User: The target is a YdcF family protein from an Alphaproteobacteria bacterium, possibly just one domain of it, and the binder is a 73-residue minibinder.

Target sequence: MNWLRRLFLLAGLTLGAGFFWFGGMVWFTSTLPQKVQDSRSHTDGIVVLTGGSERIDAALDLLARGRARILLVSGVHQHTNERVLAELSKVTPDLFNCCVELGRAATDTVGNATETAAWVHRKSIKTLRLVTSAYHMPRSLVEFRRLLPHVRIIAHPVFTNSVKINDWWRWPGTTTFLAGEYNKYIISLVRDRFILVPSSNKES

Starting binder: MSRAERKRIAEKMLALTSSDEDDGELRAVIEKFRNSEPDDNAPLDELRALLAEIKATGKSPGYIDEMEGFLNR

Where does the binder sit?

Advisor: It lies across target loops bearing Thr50 to Gly52, Gly75 to Thr80, Asp108 and Ser162, and against neighboring helices. The binder reaches them with its first, second and fourth helices and two loops. All structures and binding outcomes here are computed predictions, not measurements.

User: Is the binder variant Gly62 to Asn a predicted improvement or regression?

Advisor: Neither; it performs on par with the starting design, which remains the parent. This loop position keeps its backbone hydrogen bond to target Ser162. Asn adds hydrogen bonds to the target's Gly51 backbone and Tyr135, and touches Thr160, without evident benefit.

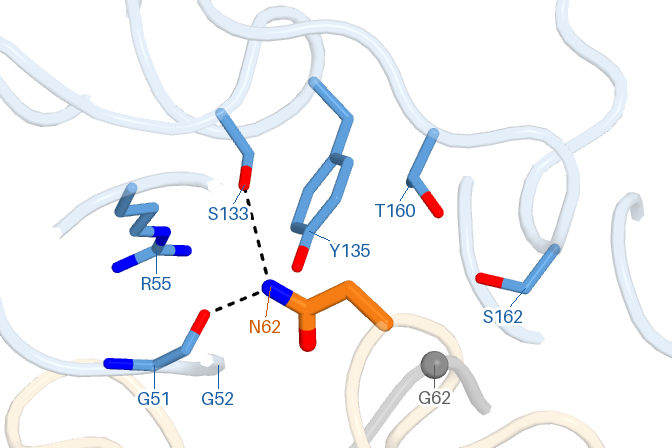
Gly62 to Asn near target Gly51, Tyr135 and Ser162, with the old side chain gray, the new orange and target residues blue. The close-ups each come from a single predicted structure, whose polar contacts are dashed; the description keeps to bonds found in a majority of the models.

User: What's Lys12 to Leu likely to do to binding?

Advisor: Likely enhance it, and this variant becomes the parent. In the first helix, Lys only grazes target Val84, Glu87 and Leu88, whereas Leu packs against the latter two. Binder Glu11 also gains a salt bridge to target Arg83, and binder Leu16 reaches Leu88. A compact hydrophobic side chain probably settles better against this target helix.

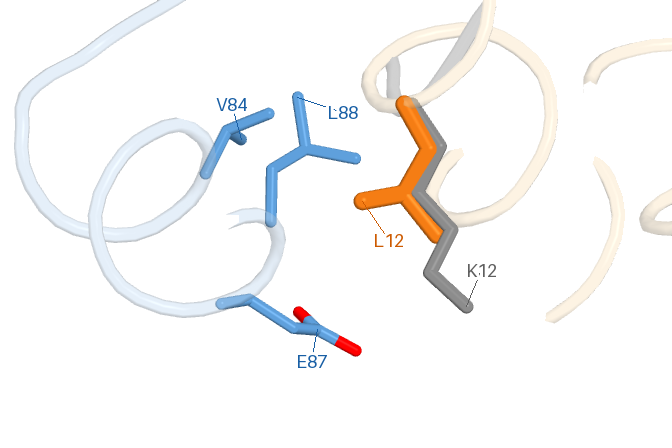
Lys12 to Leu beside target Val84, Glu87 and Leu88.

User: Is the predicted effect of Ala15 to Val, Thr17 to Gln and Ser18 to Asp positive, negative or null?

Advisor: Strongly negative, with no reliable placement of the binder. In the parent, Ala15 nestles against target Thr80 and hydrogen-bonds to it through the backbone, while loop residues Thr17 and Ser18 bond to target Thr50. Crowding or the new charge could be responsible, but the substitutions cannot be separated.

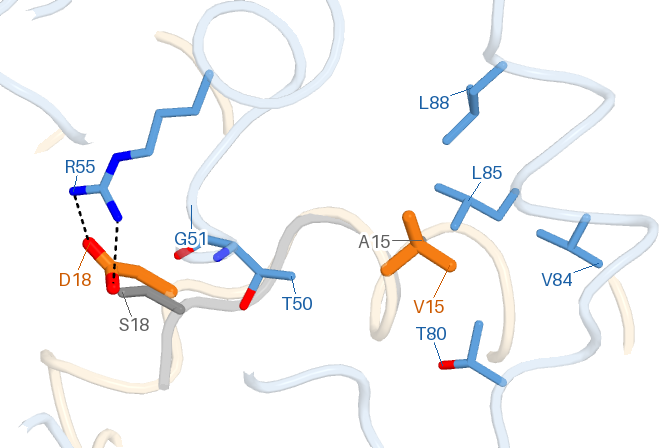
Ala15 to Val and Ser18 to Asp near target Thr50, Arg55 and Thr80.

User: Would Arg34 to Phe strengthen the binder's grip?

Advisor: No, predicted binding stays roughly where it is. Both side chains lie against target His79 from the second helix, so a ring seems an adequate replacement. Binder Glu21 loses its salt bridge to target Lys184, and binder Glu31 its hydrogen bond to His79. The parent stays.

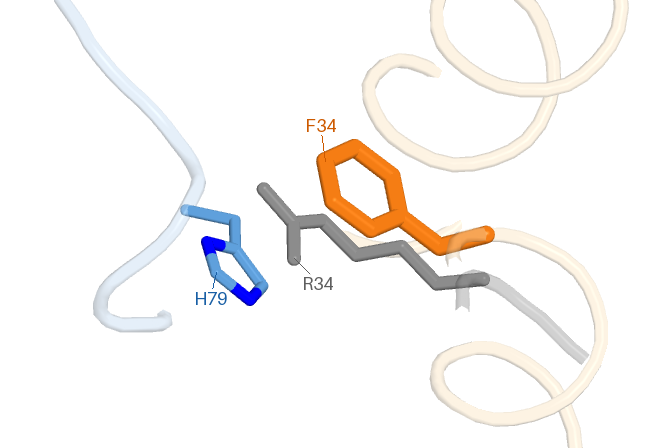
Arg34 to Phe beside target His79.

User: Is the Asn41 to Asp variant expected to keep, gain or lose binding?

Advisor: Likely to keep it, leaving the parent unchanged. Neither residue at this third-helix position makes lasting contact with the target, which probably explains why the added charge matters little.

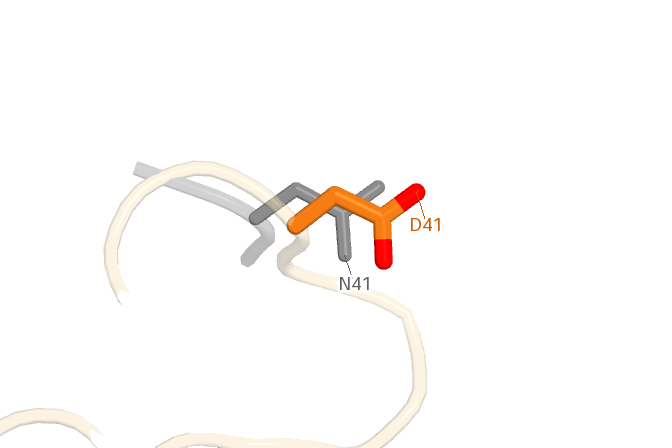
Asn41 to Asp, with no target residue close enough to show.

User: Does combining Ser19 to Asn, Asp20 to Ser and Glu31 to Lys improve on the parent?

Advisor: No, it is a large predicted regression, with no dependable complex. The parent's Ser19 fits against target Gly75 and hydrogen-bonds to Thr50, Asp108 and Asn112. Its Asp20 pairs with target Arg55 and bonds to His136 and Arg139, while its Glu31 bonds to target His77 and His79. Disrupting this polar network is a plausible cause, though no single substitution can be blamed.

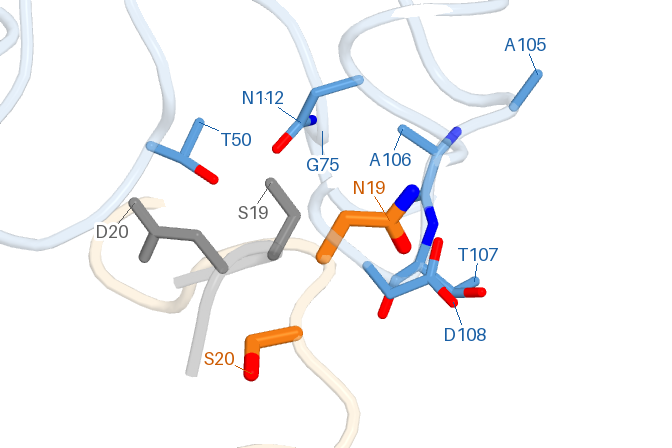
Ser19 to Asn and Asp20 to Ser, overlaid on the parent's pose near target Thr50, Asp108 and Asn112.

User: What's Ser60 to Thr likely to do?

Advisor: Likely nothing to binding, so the parent stands. The loop's backbone hydrogen bond to target Ser162 gives way to light contact with Ser162 and Val163, while binder Glu31 gains packing on target His79. That hydrogen bond appears dispensable.

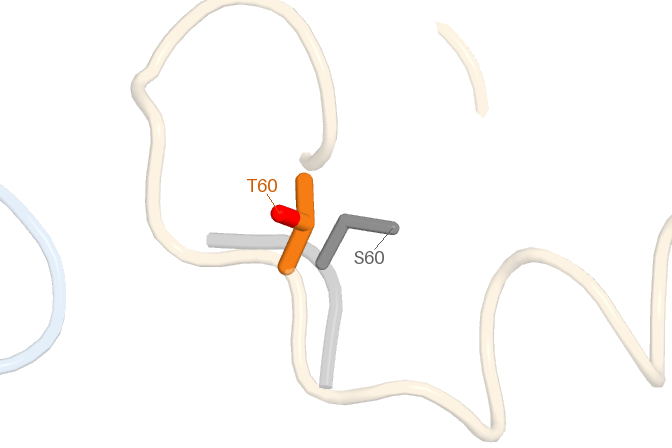
Ser60 to Thr, with no target residue close enough to show.

User: What is the predicted effect on affinity of Glu21 to Pro, Arg34 to Tyr and Ser60 to Asn?

Advisor: Positive, and all three enter the parent. Glu21, early in the second helix, touches target Phe177 and pairs with Lys184, but sits near the like-charged Glu181; Pro instead rests on target Asp108. Tyr34 keeps the contact with target His79, and Asn60 the backbone bond to Ser162.

The binder's loop also rearranges. Asp20 trades its salt bridge with target Arg55 for one with Arg139 and itself approaches Glu181, while Ser18 and Ser19 give up bonds to target Thr50, and Ser19 reaches Ala106. Proline's rigidity may help, but none of the three is tested alone.

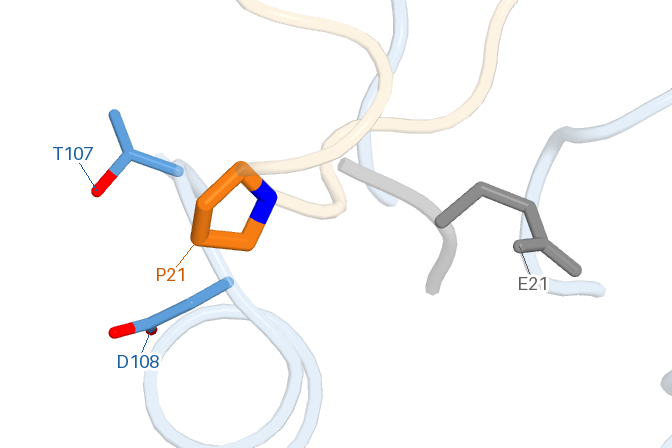
Glu21 to Pro near target Thr107 and Asp108, with the old binder overlaid on the new pose.

User: Would Leu14 to Phe tighten the grip?

Advisor: No, the predicted grip weakens sharply, and the binder has no trustworthy pose. Leu14 lies against target His77 and His79 from the first helix. With no reliable contacts for Phe, the cause is unclear.

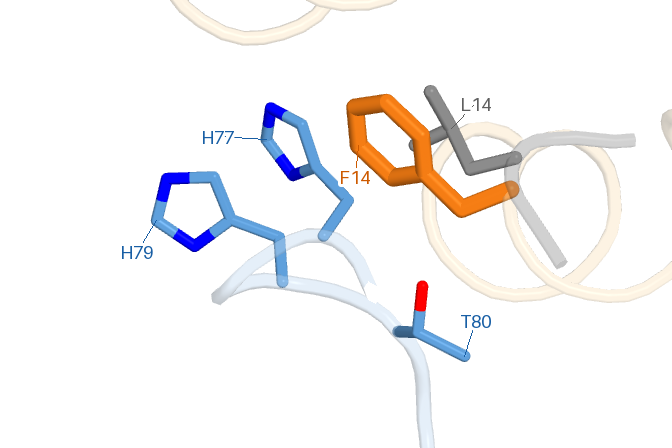
Leu14 to Phe near target His77, His79 and Thr80.

User: Should Ala15 to Leu keep, gain or lose binding?

Advisor: It is likely to lose a great deal, and the binder's position becomes uncertain. Alanine's methyl group sits directly against target Thr80. A larger side chain probably pushes the first helix away, which would also fit the earlier variant containing Val15.

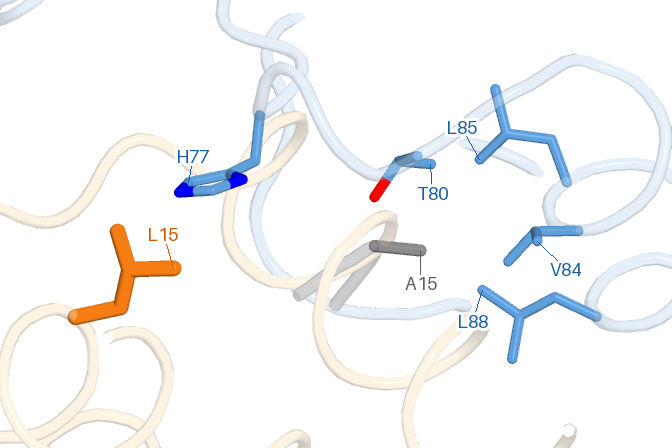
Ala15 to Leu, overlaid on the parent's pose near target Thr80, Val84, Leu85 and Leu88.

User: Is Thr17 to Trp an improvement or a regression?

Advisor: A large predicted regression. The backbone hydrogen bond to target Thr50 disappears, and Trp only brushes Thr50 and Gly51. Binder Ser19 also loses its packing on target Gly75 and Ala106 and its backbone bond to Asp108. The bulky ring seems to unseat the loop.

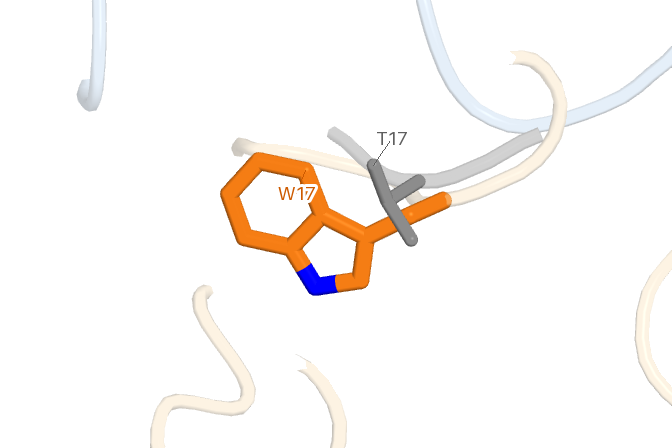
Thr17 to Trp, with no target residue close enough to show.

User: What's Pro61 to Asp likely to do to binding?

Advisor: Likely very little, so it is not carried forward. Pro lies on target Phe177 and bonds through its backbone to Ser162, whereas Asp merely skims Ser162. Binder Ser19 loses its bond to target Asp108, and binder Lys59 leaves Thr176. The contacts don't explain why these losses are tolerated.

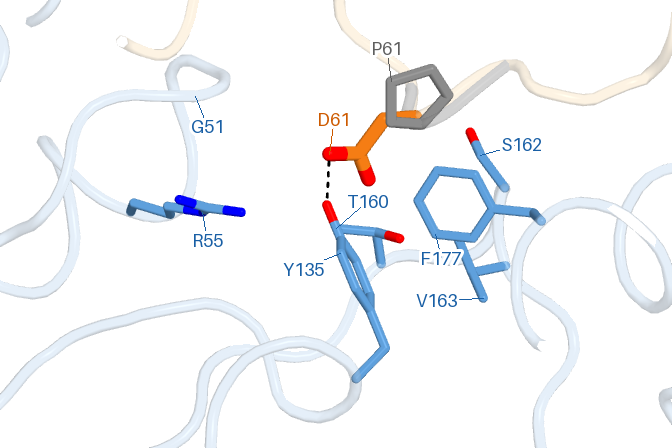
Pro61 to Asp near target Ser162, Val163 and Phe177.

User: Is the effect of Thr57 to Ser positive, negative or null?

Advisor: Positive for predicted affinity, making this the new parent. In the third helix, Thr grazes target Gly173, and Ser grazes Thr176 instead. Such faint contacts don't account for the gain.

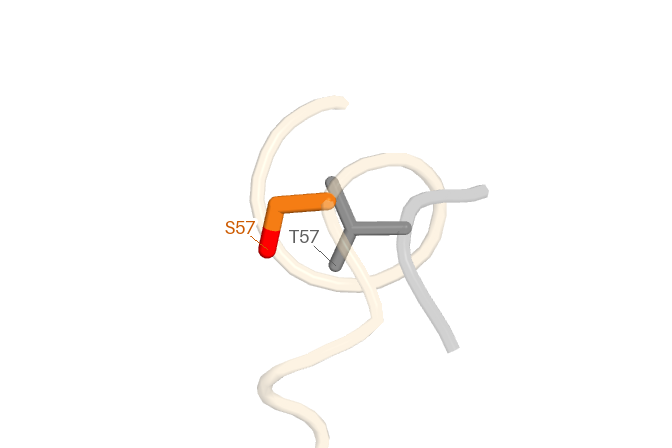
Thr57 to Ser, with no target residue close enough to show.

User: Would Leu14 to Phe, Gly24 to Arg and Asn41 to Asp together strengthen this parent's grip?

Advisor: No, modeled binding stays about level, and the parent is retained. Phe14 lies against target His77 and His79 just as Leu does. Arg24, in the second helix, brushes target Thr107 where Gly makes no lasting contact, and Asp41 remains off the interface. Binder Glu31 loses a hydrogen bond to target Gln78.

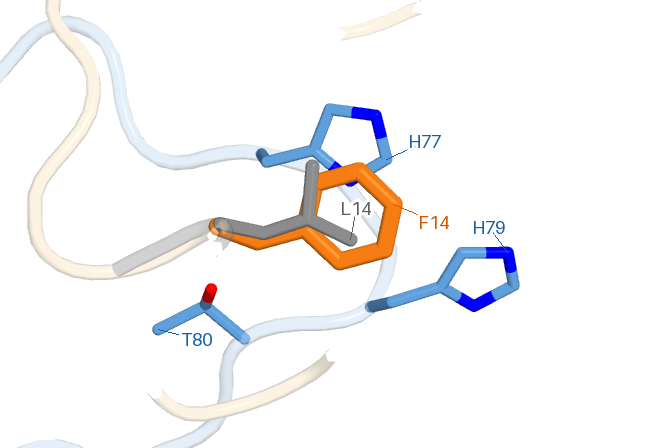
Leu14 to Phe in the combined variant, near target His77, His79 and Thr80.

User: Is Leu14 to Phe alone, on this parent, expected to keep, gain or lose binding?

Advisor: Likely to keep it, without displacing the parent. Phe again meets both target histidines, and the bond from binder Glu31 to target Gln78 is again lost. The ring can evidently fit, so its earlier predicted collapse is doubtful as a general rule. The two parents differ only at position 57, and the contacts don't explain the discrepancy.

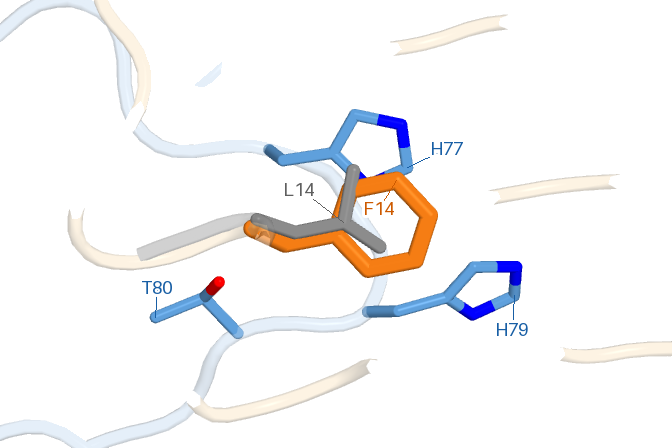
Leu14 to Phe near target His77, His79 and Thr80.

User: How does the variant with Leu12 to Arg, Ser18 to Gln and Asn60 to Leu compare?

Advisor: It is a large predicted regression. Arg12 gives up leucine's packing on target Glu87 and only skims that helix, much as Lys does, and binder Arg8 loses its salt bridge to Glu87. Gln18 turns light contact into packing on target Gly51 and a hydrogen bond to Arg55. Leu60 likewise settles on target Ser162, though binder Lys59 leaves Thr176. Position 12 is a reasonable suspect, but the others may contribute.

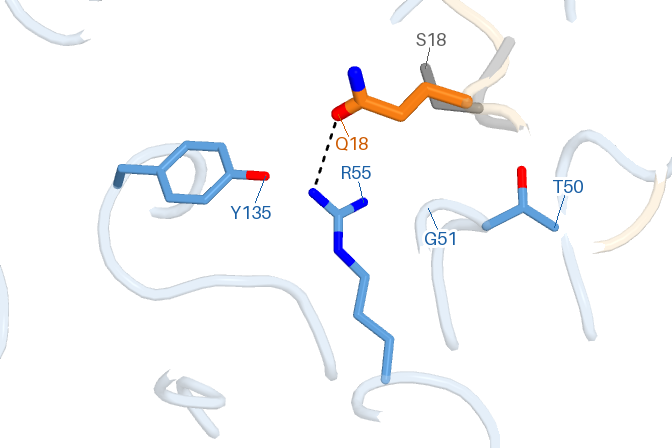
Ser18 to Gln near target Thr50, Gly51, Arg55 and Tyr135.

User: What are Leu14 to Met, Ala15 to Arg and Asp22 to Gln likely to do to binding?

Advisor: Likely diminish it greatly. Met14 keeps target His77 but loses His79, Arg15 leaves target Thr80 for Leu85 and Leu88, and Gln22 reduces a salt bridge with target Lys184 to a hydrogen bond. Binder Glu11, Leu12 and Leu16 lose their holds on target Arg83, Glu87 and Leu88, respectively. This fits crowding at position 15, without isolating it.

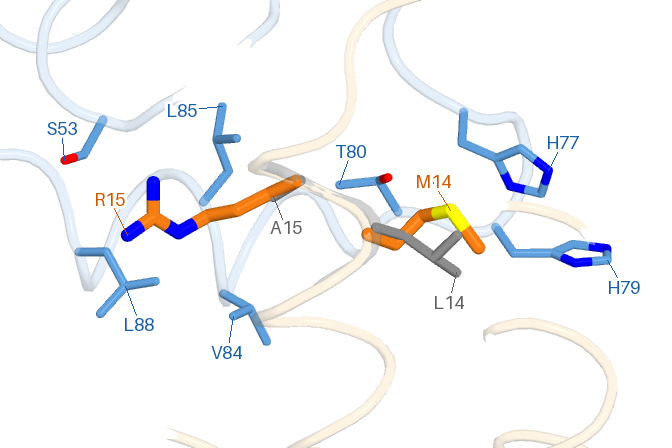
Ala15 to Arg and Leu14 to Met near target His77, His79, Thr80 and Leu88.

User: Is the predicted effect of Asp45 to Asn positive, negative or null?

Advisor: Null, so the parent stays. Neither side chain engages the target from the third helix, and the loss of binder Glu31's bond to target Gln78 has no apparent cost.

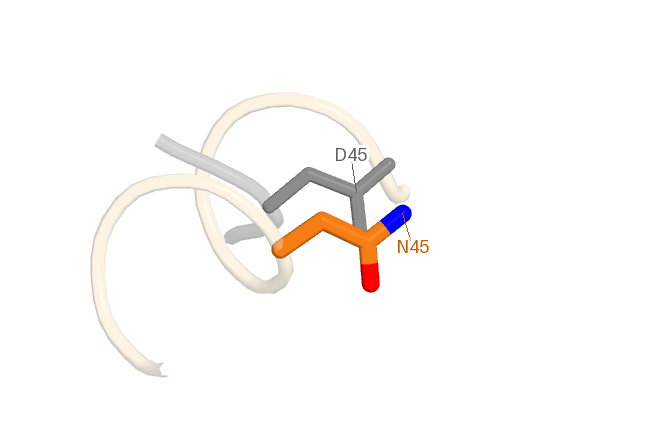
Asp45 to Asn, with no target residue close enough to show.

User: Which design is best overall?

Advisor: The one carrying Lys12 to Leu, Glu21 to Pro, Arg34 to Tyr, Thr57 to Ser and Ser60 to Asn. It is predicted to bind far better than the starting design, with a confidently modeled interface.

Final binder: MSRAERKRIAELMLALTSSDPDDGELRAVIEKFYNSEPDDNAPLDELRALLAEIKASGKNPGYIDEMEGFLNR

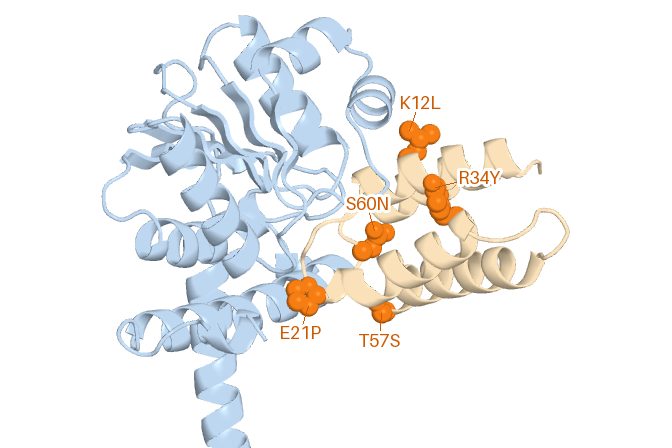
The final complex, with the target pale blue, the binder pale orange and the substituted side chains as orange spheres.

User: What does this target want from a binder?

Advisor: The predictions favor a closely seated first helix, with hydrophobic Leu12 and Leu16 against the target's Glu87 and Leu88 patch, and small Ala15 against Thr80. Binder Arg8 and Glu11 complement target Glu87 and Arg83. In the following loop, they favor compact Thr17 and Ser19, bonding to target Thr50, Asp108 and Asn112, with acidic Asp20 and Asp22 facing the target's Arg139 and Lys184 region, though these acids and Ser19 are changed only in combinations.

Target His77 and His79 take packing from binder Leu14, Arg27, Glu31 and Tyr34. Ser is favored at binder position 57 for unclear reasons, and Pro21, Tyr34 and Asn60 only as a set. Positions 41, 45 and 60 to 62 tolerate the single substitutions tried. The predictions argue against enlarging Ala15, placing a bulky ring at 17 and, less certainly, a long basic side chain at 12 or disturbing Ser19, Asp20 and Glu31 together.